The target is a bacterial DUF1330 domain-containing protein, possibly a single domain of it: MTAYVIFIREKTNDPEELKLYSAKAPIGLEGHPVTPLAVYGVHEVIEGPEAEGAALLEFPSFEEAKAWYYSPAYQDAVQHRLKGGTYRGMIIEGIPKEEKGVFFE

The starting binder is a nanobody (VHH) of 118 residues: EVQLVESGGGLVQPGGSLTLSCAASGSISSNVLMAWYRQAPGKKRELVAGISPEGTAVYADSVKGRFTISRDNAKNSVYLQMNSLRAEDTAVYYCAVIELGRTIKFHWGQGTLVTVSS

Structure prediction before any mutation:
């Protein structure tokens, strides 16, 4: 089952820490089968609290998304993100590619 | 195909300095992170330093203050100035380029040996 990692940045607390995160985080991707689908591009909040942007990452499985997030390299990088901003983050299960699924693709 | 060519390795005394260079050739995007890794015998490859396309540098704690990473985007090149070298810096140093597009791609050089010995 494909899995997705969602990060929503609610607030920037320290832009310099976010720059350090951006320089470090890609290093943690080595050996992890990630497909970036959105990375803090143009956004619009259509309901709920304001947000500064969002990222969406695709992994082939929930286990591979967890392996990346909790990897030593990413955990080193994530300290800068958590100092630099206030986020909501989650891993969600995707819809399977059904042989007969017509609405879930 | 992306090709990475490292140079500048060699034998140096403790306290000495070396500059490593790496030139990237082939078809690569402009949105790349460039990095130096090293691997000592019997140890895992570890990050030494990385530098973003905009010039933001990060360092392993063990080299902070002694090593400086820099890049020349016009030449697709990355450099590592290594000062105050210690015996524990002895390793094969690898250049890496990380393409940050729709597909994340890692490219590796063949490595250049740095030996710090009296």
């Amino acid at each position: 089952m494909t899995a997705y990692v969602i990060f929503i940045r609610e607030k920037t607390n320290d832009p310099e820490e976010l720059k350090l995160y951006s320089a470090k985080a890609p290093i943690g991707l080595e050996g992890h089968p990630v497909t970036p689908l959105a990375v803090y591009g143009v956004h619009e909040v259509i309901e709920g609290p304001e947000a500064e942007g969002a990222a969406l990452l695709e992994f082939p499985s929930f286990e591979e998304a967890k392996a990346w997030y909790y990897s030593p390299a990413y955990q080193d990088a994530v300290q800068h993100r958590l100092k630099g901003g206030t986020y909501r983050g989650m891993i969600i299960e995707g819809i399977p590619k059904e042989e007969k699924g017509v609405f879930f693709e | 195909e992306v090709q990475l060519v490292e140079s500048g390795g060699g034998l140096v005394q403790p306290g000495g300095s070396l500059t490593l260079s790496c030139a990237a050739s082939g078809s690569i995007s402009s949105n790349v992170l460039m990095a130096w890794y090293r691997q000592a015998p019997g140890k895992k490859r570890e990050l030494v330093a990385g530098i973003s396309p905009e010039g933001t540098a990060v360092y392993a704690d063990s080299v902070k203050g002694r090593f400086t990473i820099s890049r020349d985007n016009a030449k697709n090149s990355v450099y590592l100035q290594m000062n105050s070298l210690r015996a524990e810096d002895t390793a094969v140093y690898y250049c890496a380029v990380i393409e940050l597009g729709r597909t994340i791609k890692f490219h590796w050089g063949q490595g250049t040996l740095v030996t710090v010995s009296s």

The site runs along a helical stretch of the target from K19 to L29, through E30 in a loop, and on to P36 in a strand. The nanobody's CDR2 meets the early part of the helix, around target K19, L20, A23 and K24. Binder L33 in CDR1 and L47 in the framework lie against the middle, while CDR3 reaches from target P26 to P36. Numbering is sequential along each chain and follows no antibody scheme.

All structures and binding effects here are computed predictions, and none has been measured. Each mutant is built on the best design so far, called the template, and compared with it.

## Mutant 1: R102M + F106R

Both changes are in CDR3, where R102 grazes target T35 and P36, and F106 rests against target L29 and E30. Predicted affinity falls sharply, and the mutant has no reliable placement on the target. Trading an aromatic ring for a charge beside L29 may cost hydrophobic packing, though either change could be responsible.

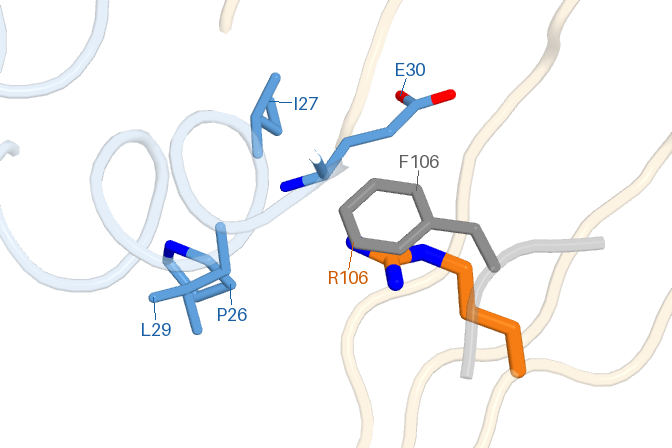
F106R with target P26, I27, L29 and E30, showing the old side chain in gray, the new one in orange and the target residues in blue. In every panel, a dashed line is a polar contact in that particular model; the discussion ignores those that don't recur across predictions.

## Mutant 2: K105R

K105 in CDR3 makes no lasting contact with the target. Predicted affinity is about the same, so the template stays. Arginine finds no steady partner either, and keeping a positive charge away from the interface probably alters little.

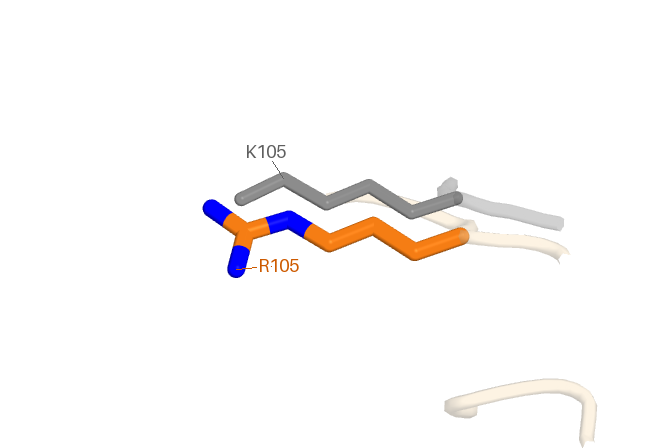
K105R, with no target residue near enough to draw.

## Mutant 3: V32N + S52I

V32 in CDR1 has no steady target contact, while S52 in CDR2 touches target A23. The mutant comes out ahead in the prediction and becomes the template.

I52 now covers target S22 as well as A23, while binder T56 loses its contact with A23. N32 stays off the target. A larger hydrophobic side chain plausibly fills the space over these small helix residues, but the two changes are not tested separately.

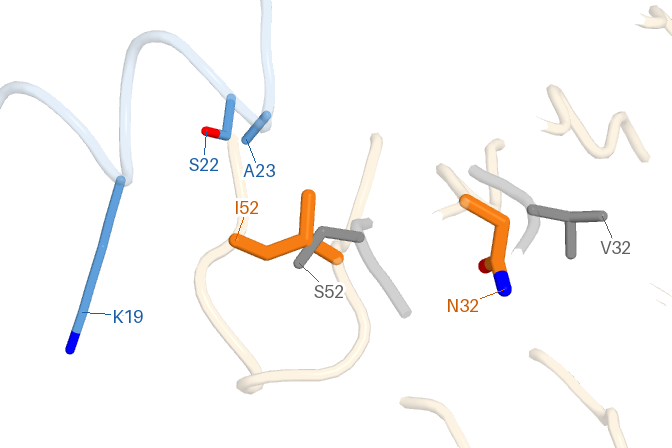
S52I and V32N with target K19, S22 and A23.

## Mutant 4: I98M + R102I

In the new template's CDR3, I98 lies against target P26 and R102 brushes target P36. This mutant is expected to be a much weaker binder. Its bound position is uncertain, so contacts cannot explain the loss. Flexible methionine may support the loop less well than branched isoleucine, or the arginine may matter more than its light contact suggests.

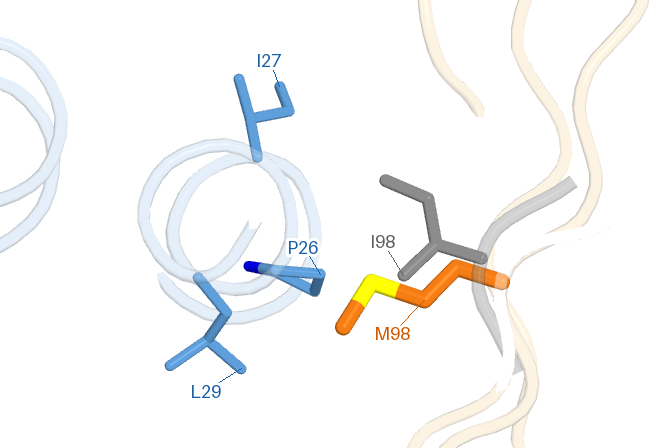
I98M with target P26, I27 and L29.

## Mutant 5: V58M + F106H

V58 in CDR2 sits on target A23 and K24, and F106 on target L29 and E30. Predicted affinity falls steeply. M58 keeps the valine's partners, but H106 retains only E30. A smaller, more polar ring losing hold of L29 is a likely cause, although methionine may also fit poorly.

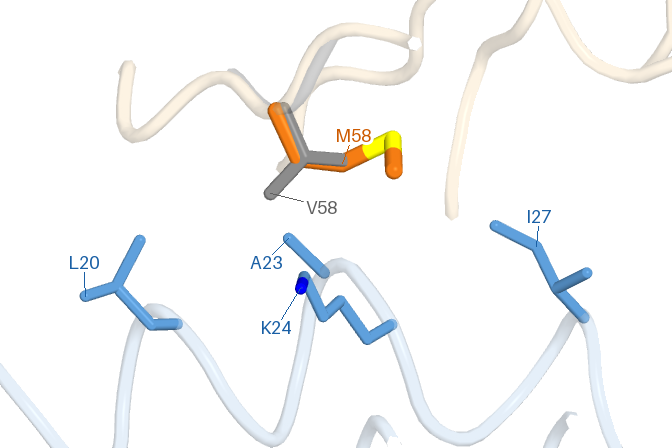
V58M with target L20, A23, K24 and I27.

## Mutant 6: T56F

T56 in CDR2 contacts target K19 and L20. The mutant comes out behind in the prediction. F56 keeps K19 but exchanges L20 for target E16, which suggests that the ring is too bulky for the threonine's spot and settles farther along the surface.

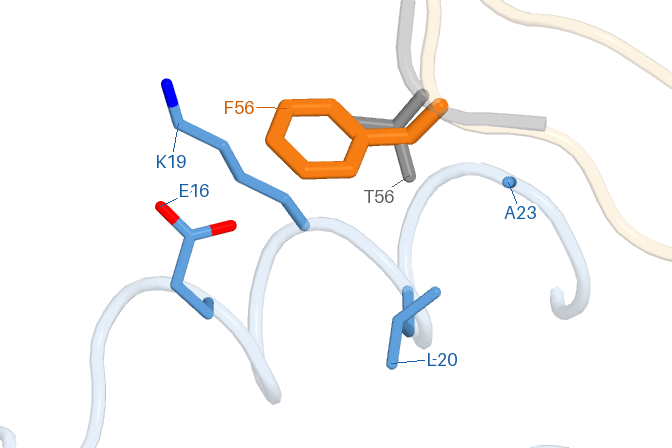
T56F with target E16, K19, L20 and A23.

## Mutant 7: G101M + F106L

G101 in CDR3 only skims target P36, while F106 leans on target L29 and E30. The prediction puts this pair far behind, with no dependable bound arrangement. Leucine may not replace the ring's broad face, and losing glycine may restrict the shapes the loop can take.

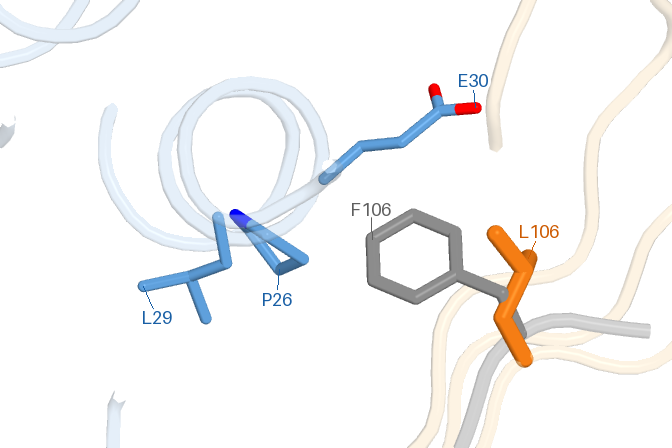
F106L with target P26, L29 and E30.

## Mutant 8: T56W + F106Y

These changes lie at opposite ends of the helix, with T56 by target K19 and L20 and F106 by target L29 and E30. Predicted affinity falls a long way, and the complex cannot be modelled with confidence. Tryptophan may repeat the size problem suspected for T56F, while the effect of tyrosine's added hydroxyl remains unknown.

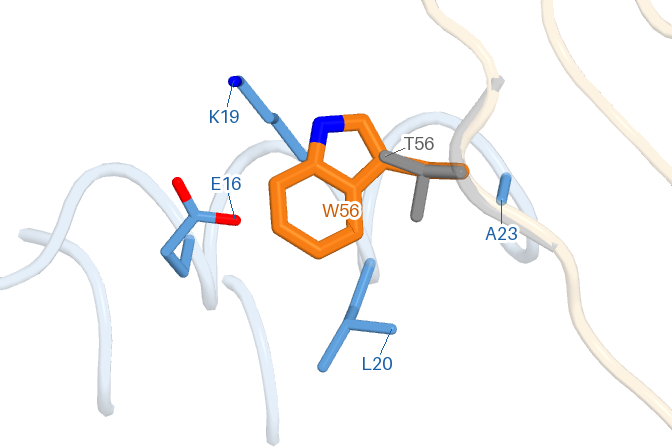
T56W, laid onto the template's pose, with target E16, K19, L20 and A23.

## Mutant 9: P53V

P53 follows I52 in CDR2 and has no persistent contact with the target. Predicted affinity rises, and P53V joins the template.

Valine makes no steady contact either, but its neighbour E54 now lies against target K19 and forms a salt bridge with it. Proline restricts the backbone, so replacing it probably lets the loop bring the glutamate to the lysine. A residue can shape an interface without being part of it.

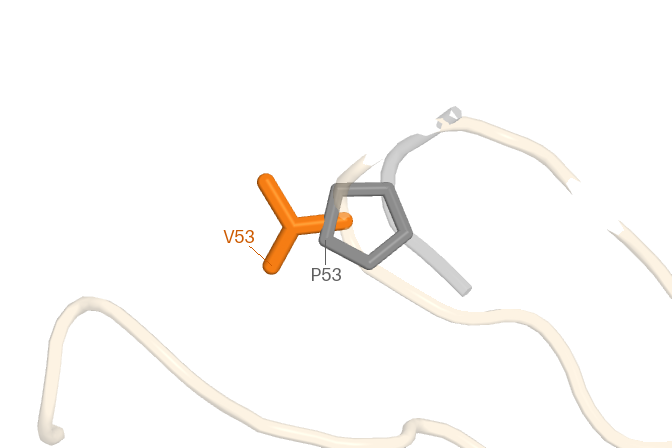
P53V, with no target residue close enough to show.

## Mutant 10: L33V + L100V

L33 spans target A23, P26 and I27, and L100 in CDR3 also meets P26. The mutant is expected to be a weaker binder. Both valines touch only P26, although binder I98 gains target I27. The likeliest cost is at position 33, where the shorter side chain no longer reaches A23 or I27.

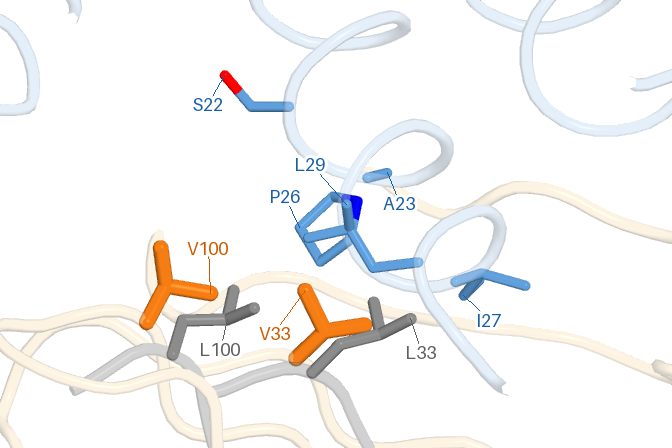
L33V and L100V with target S22, A23, P26, I27 and L29.

## Mutant 11: T56F + V58Y

T56 covers target K19 and L20, and V58 covers A23 and K24 on the next turn of the helix. Predicted affinity drops heavily, and no trustworthy pose emerges. T56F is already unfavorable alone on an earlier template, and a second aromatic ring may crowd CDR2 away from the helix.

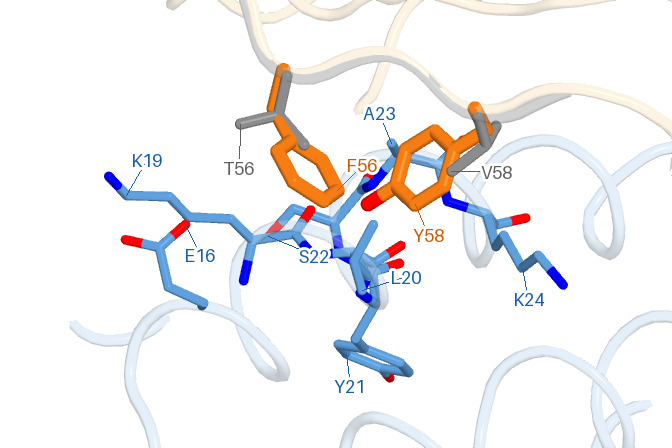
V58Y and T56F, laid onto the template's pose, with target E16 and K19 through K24.

## Mutant 12: L33F + L100F

Both leucines touch target P26, with L33 also reaching A23 and I27. The pair comes out behind in the prediction.

F100 adds target L29, but F33 loses A23. In CDR2, T56 regains A23 while E54 parts from target K19, breaking the salt bridge. The larger rings may shift how the nanobody sits, at a cost some distance from the changes.

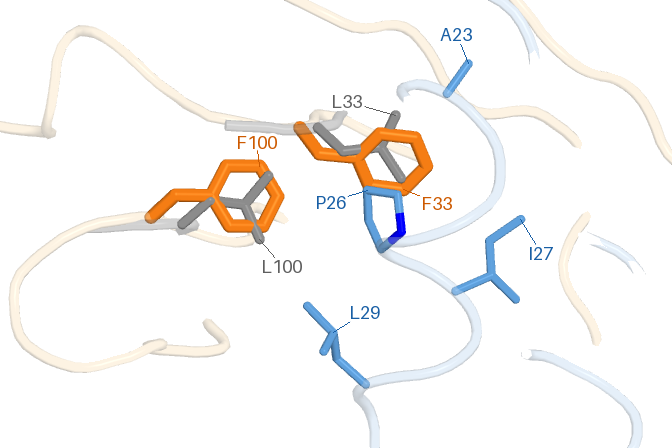
L33F and L100F with target A23, P26, I27 and L29.

## Mutant 13: I104V

I104 in CDR3 nestles against target L29 and P36. The mutant comes out roughly level in the prediction and is not carried forward. V104 keeps both partners and adds target V34. The position seems to tolerate a slightly smaller branched residue, and a new contact need not raise predicted affinity.

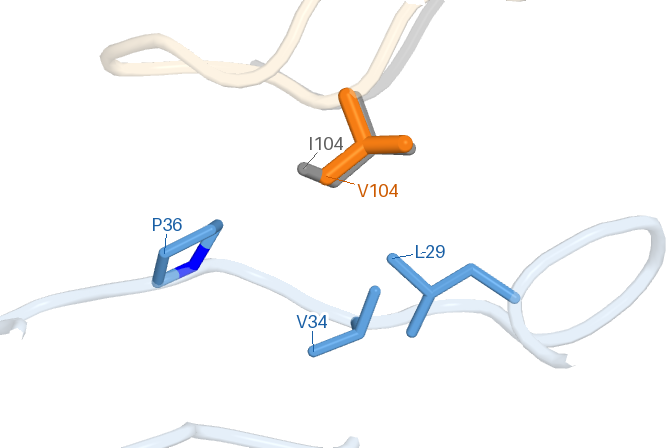
I104V with target L29, V34 and P36.

## Mutant 14: I104A + F106Y

I104 and F106 share target L29, and also touch P36 and E30 respectively. A far weaker binder is expected, and its position on the target is unresolved. Alanine may leave a gap that valine still fills, but F106Y also appears in mutant 8 and could account for the loss.

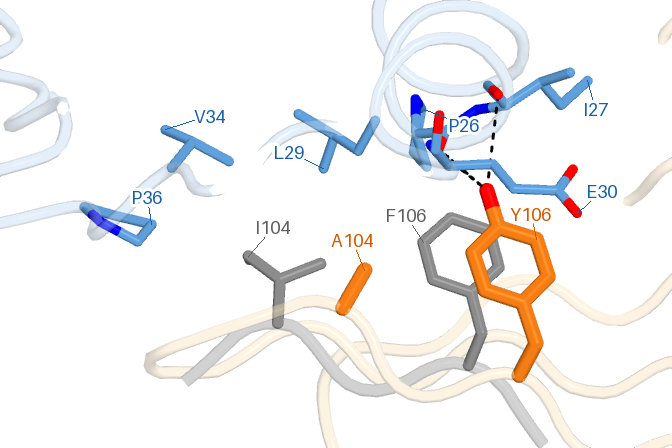
F106Y and I104A with target P26, I27, L29, E30, V34 and P36.

## Mutant 15: T56Q + R102T

T56 sits against target K19 and L20, while R102 lightly contacts target T35 and P36. Predicted affinity falls sharply, with no reliable structure to show why. Glutamine may be too long for position 56. Every mutant lacking R102 has also lacked a reliable pose, which hints at a role in shaping CDR3, though a second change is always present.

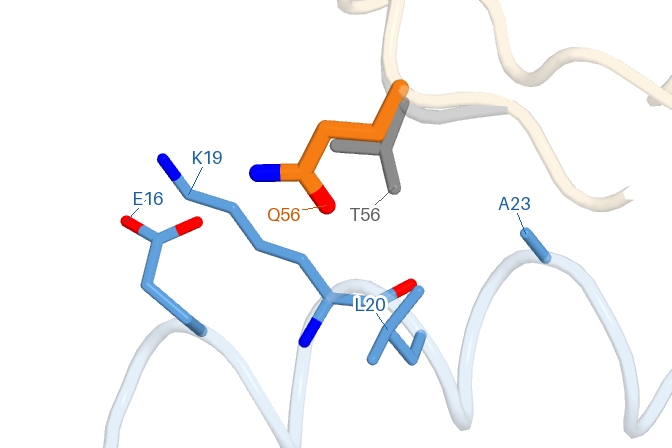
T56Q, laid onto the template's pose, with target E16, K19, L20 and A23.

## Mutant 16: L100V + I104V

L100 touches target P26, and I104 touches target L29 and P36. This mutant is expected to be a stronger binder, and both changes enter the template.

V100 reaches L29 and P36 as well as P26, V104 keeps the isoleucine's partners, and binder I98 gains target I27. Shorter side chains may let CDR3 settle closer. Since I104V alone is about neutral, the gain appears to need L100V, by itself or in combination. That also points to L33V as the problem in mutant 10.

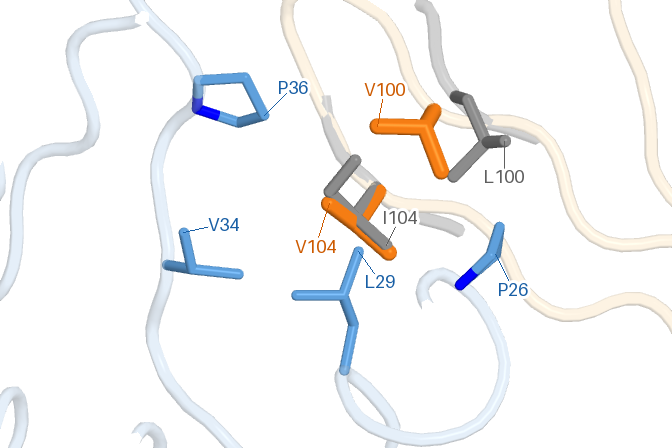
I104V and L100V with target P26, L29, V34 and P36.

## Mutant 17: L33I

L33 lies across target A23, P26 and I27 at the centre of the site. Its isomer comes out far behind in the prediction.

I33 keeps the same partners, and framework W108 gains target E30. However, binder I52 loses target S22, I98 loses P26, and V100 loses L29. Isoleucine branches nearer the backbone than leucine, and that difference in shape may unsettle the loops on either side.

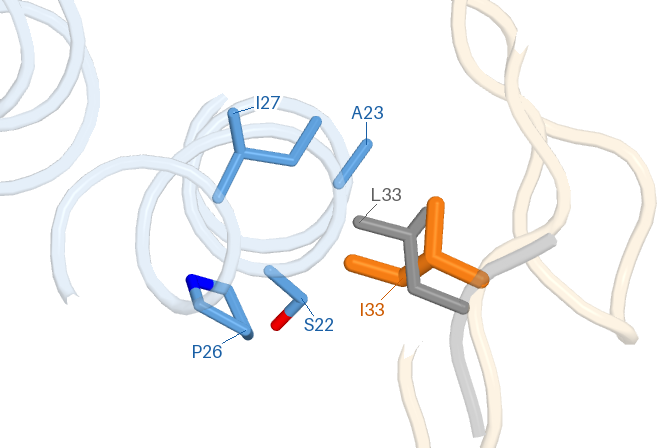
L33I with target S22, A23, P26 and I27.

## Mutant 18: E54D + I98Y

E54 forms the salt bridge with target K19, and I98 rests on target P26 and I27. Predicted affinity falls by a wide margin.

D54 only brushes K19, probably because aspartate is too short to hold the bridge. Y98 keeps its partners and adds a hydrogen bond to target E30. That bond apparently cannot offset the lost charge pair, the ring's bulk, or both.

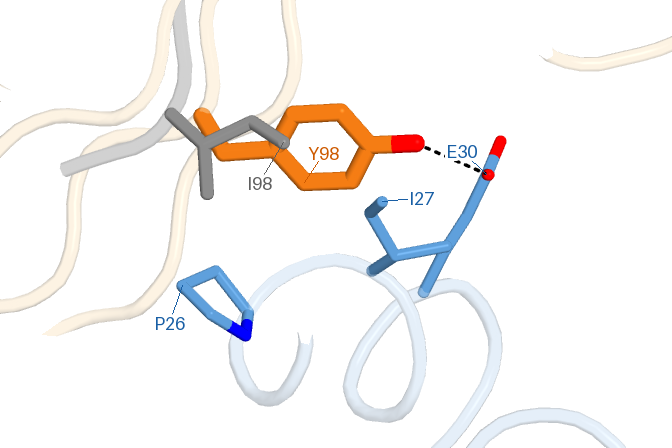
I98Y with target P26, I27 and E30.

## Mutant 19: S29P + L33V

In CDR1, S29 has no regular target contact, while L33 meets target A23, P26 and I27. The mutant is expected to bind more weakly, so the template stands.

V33 again holds only P26. Binder V104 picks up target V34, but E54 loses its packing and salt bridge with K19. Valine's short reach is the likely cause, though proline could also alter CDR1.

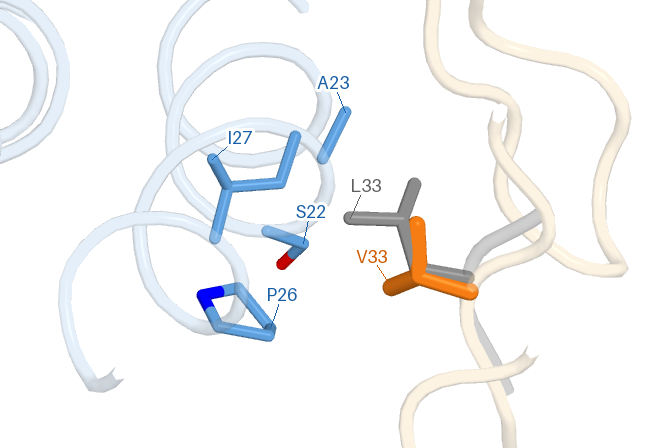
L33V with target S22, A23, P26 and I27.

## What this target wants

The best design overall is mutant 16, which carries V32N + S52I + P53V + L100V + I104V. It has a confidently modelled interface and is predicted to bind far more strongly than the starting nanobody.

Its sequence is: EVQLVESGGGLVQPGGSLTLSCAASGSISSNNLMAWYRQAPGKKRELVAGIIVEGTAVYADSVKGRFTISRDNAKNSVYLQMNSLRAEDTAVYYCAVIEVGRTVKFHWGQGTLVTVSS

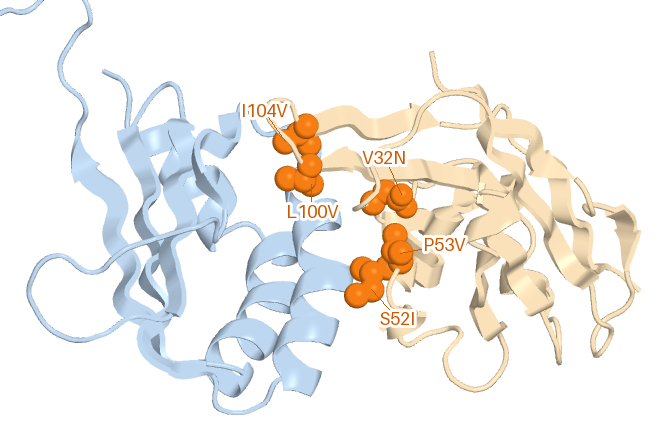
The whole final complex, with the target in pale blue, the binder in pale orange and the side chains that differ from the start as orange spheres.

The predictions favor a closely fitted hydrophobic surface along the target helix. At its centre, binder L33 covers target A23, P26 and I27, helped by I98 and framework L47. Leucine is the preferred shape at 33: isoleucine alone is very costly, and mutants carrying valine or phenylalanine there also fall behind.

Toward the start of the helix, they favor binder I52 over target S22 and A23, compact T56 and V58, and valine in place of proline at 53. At the other end, they favor small branched residues at 100 and 104 against target L29 and P36, with F106 over L29 and E30. Salt bridges flank this patch, joining binder E54 to target K19 and framework R45 to target E30.

The predictions argue against added bulk at 56 and, less directly, at 58, 98 and 100, and against shortening E54. They also favor keeping F106 and R102, since every mutant replacing either falls far behind, although neither is ever changed alone.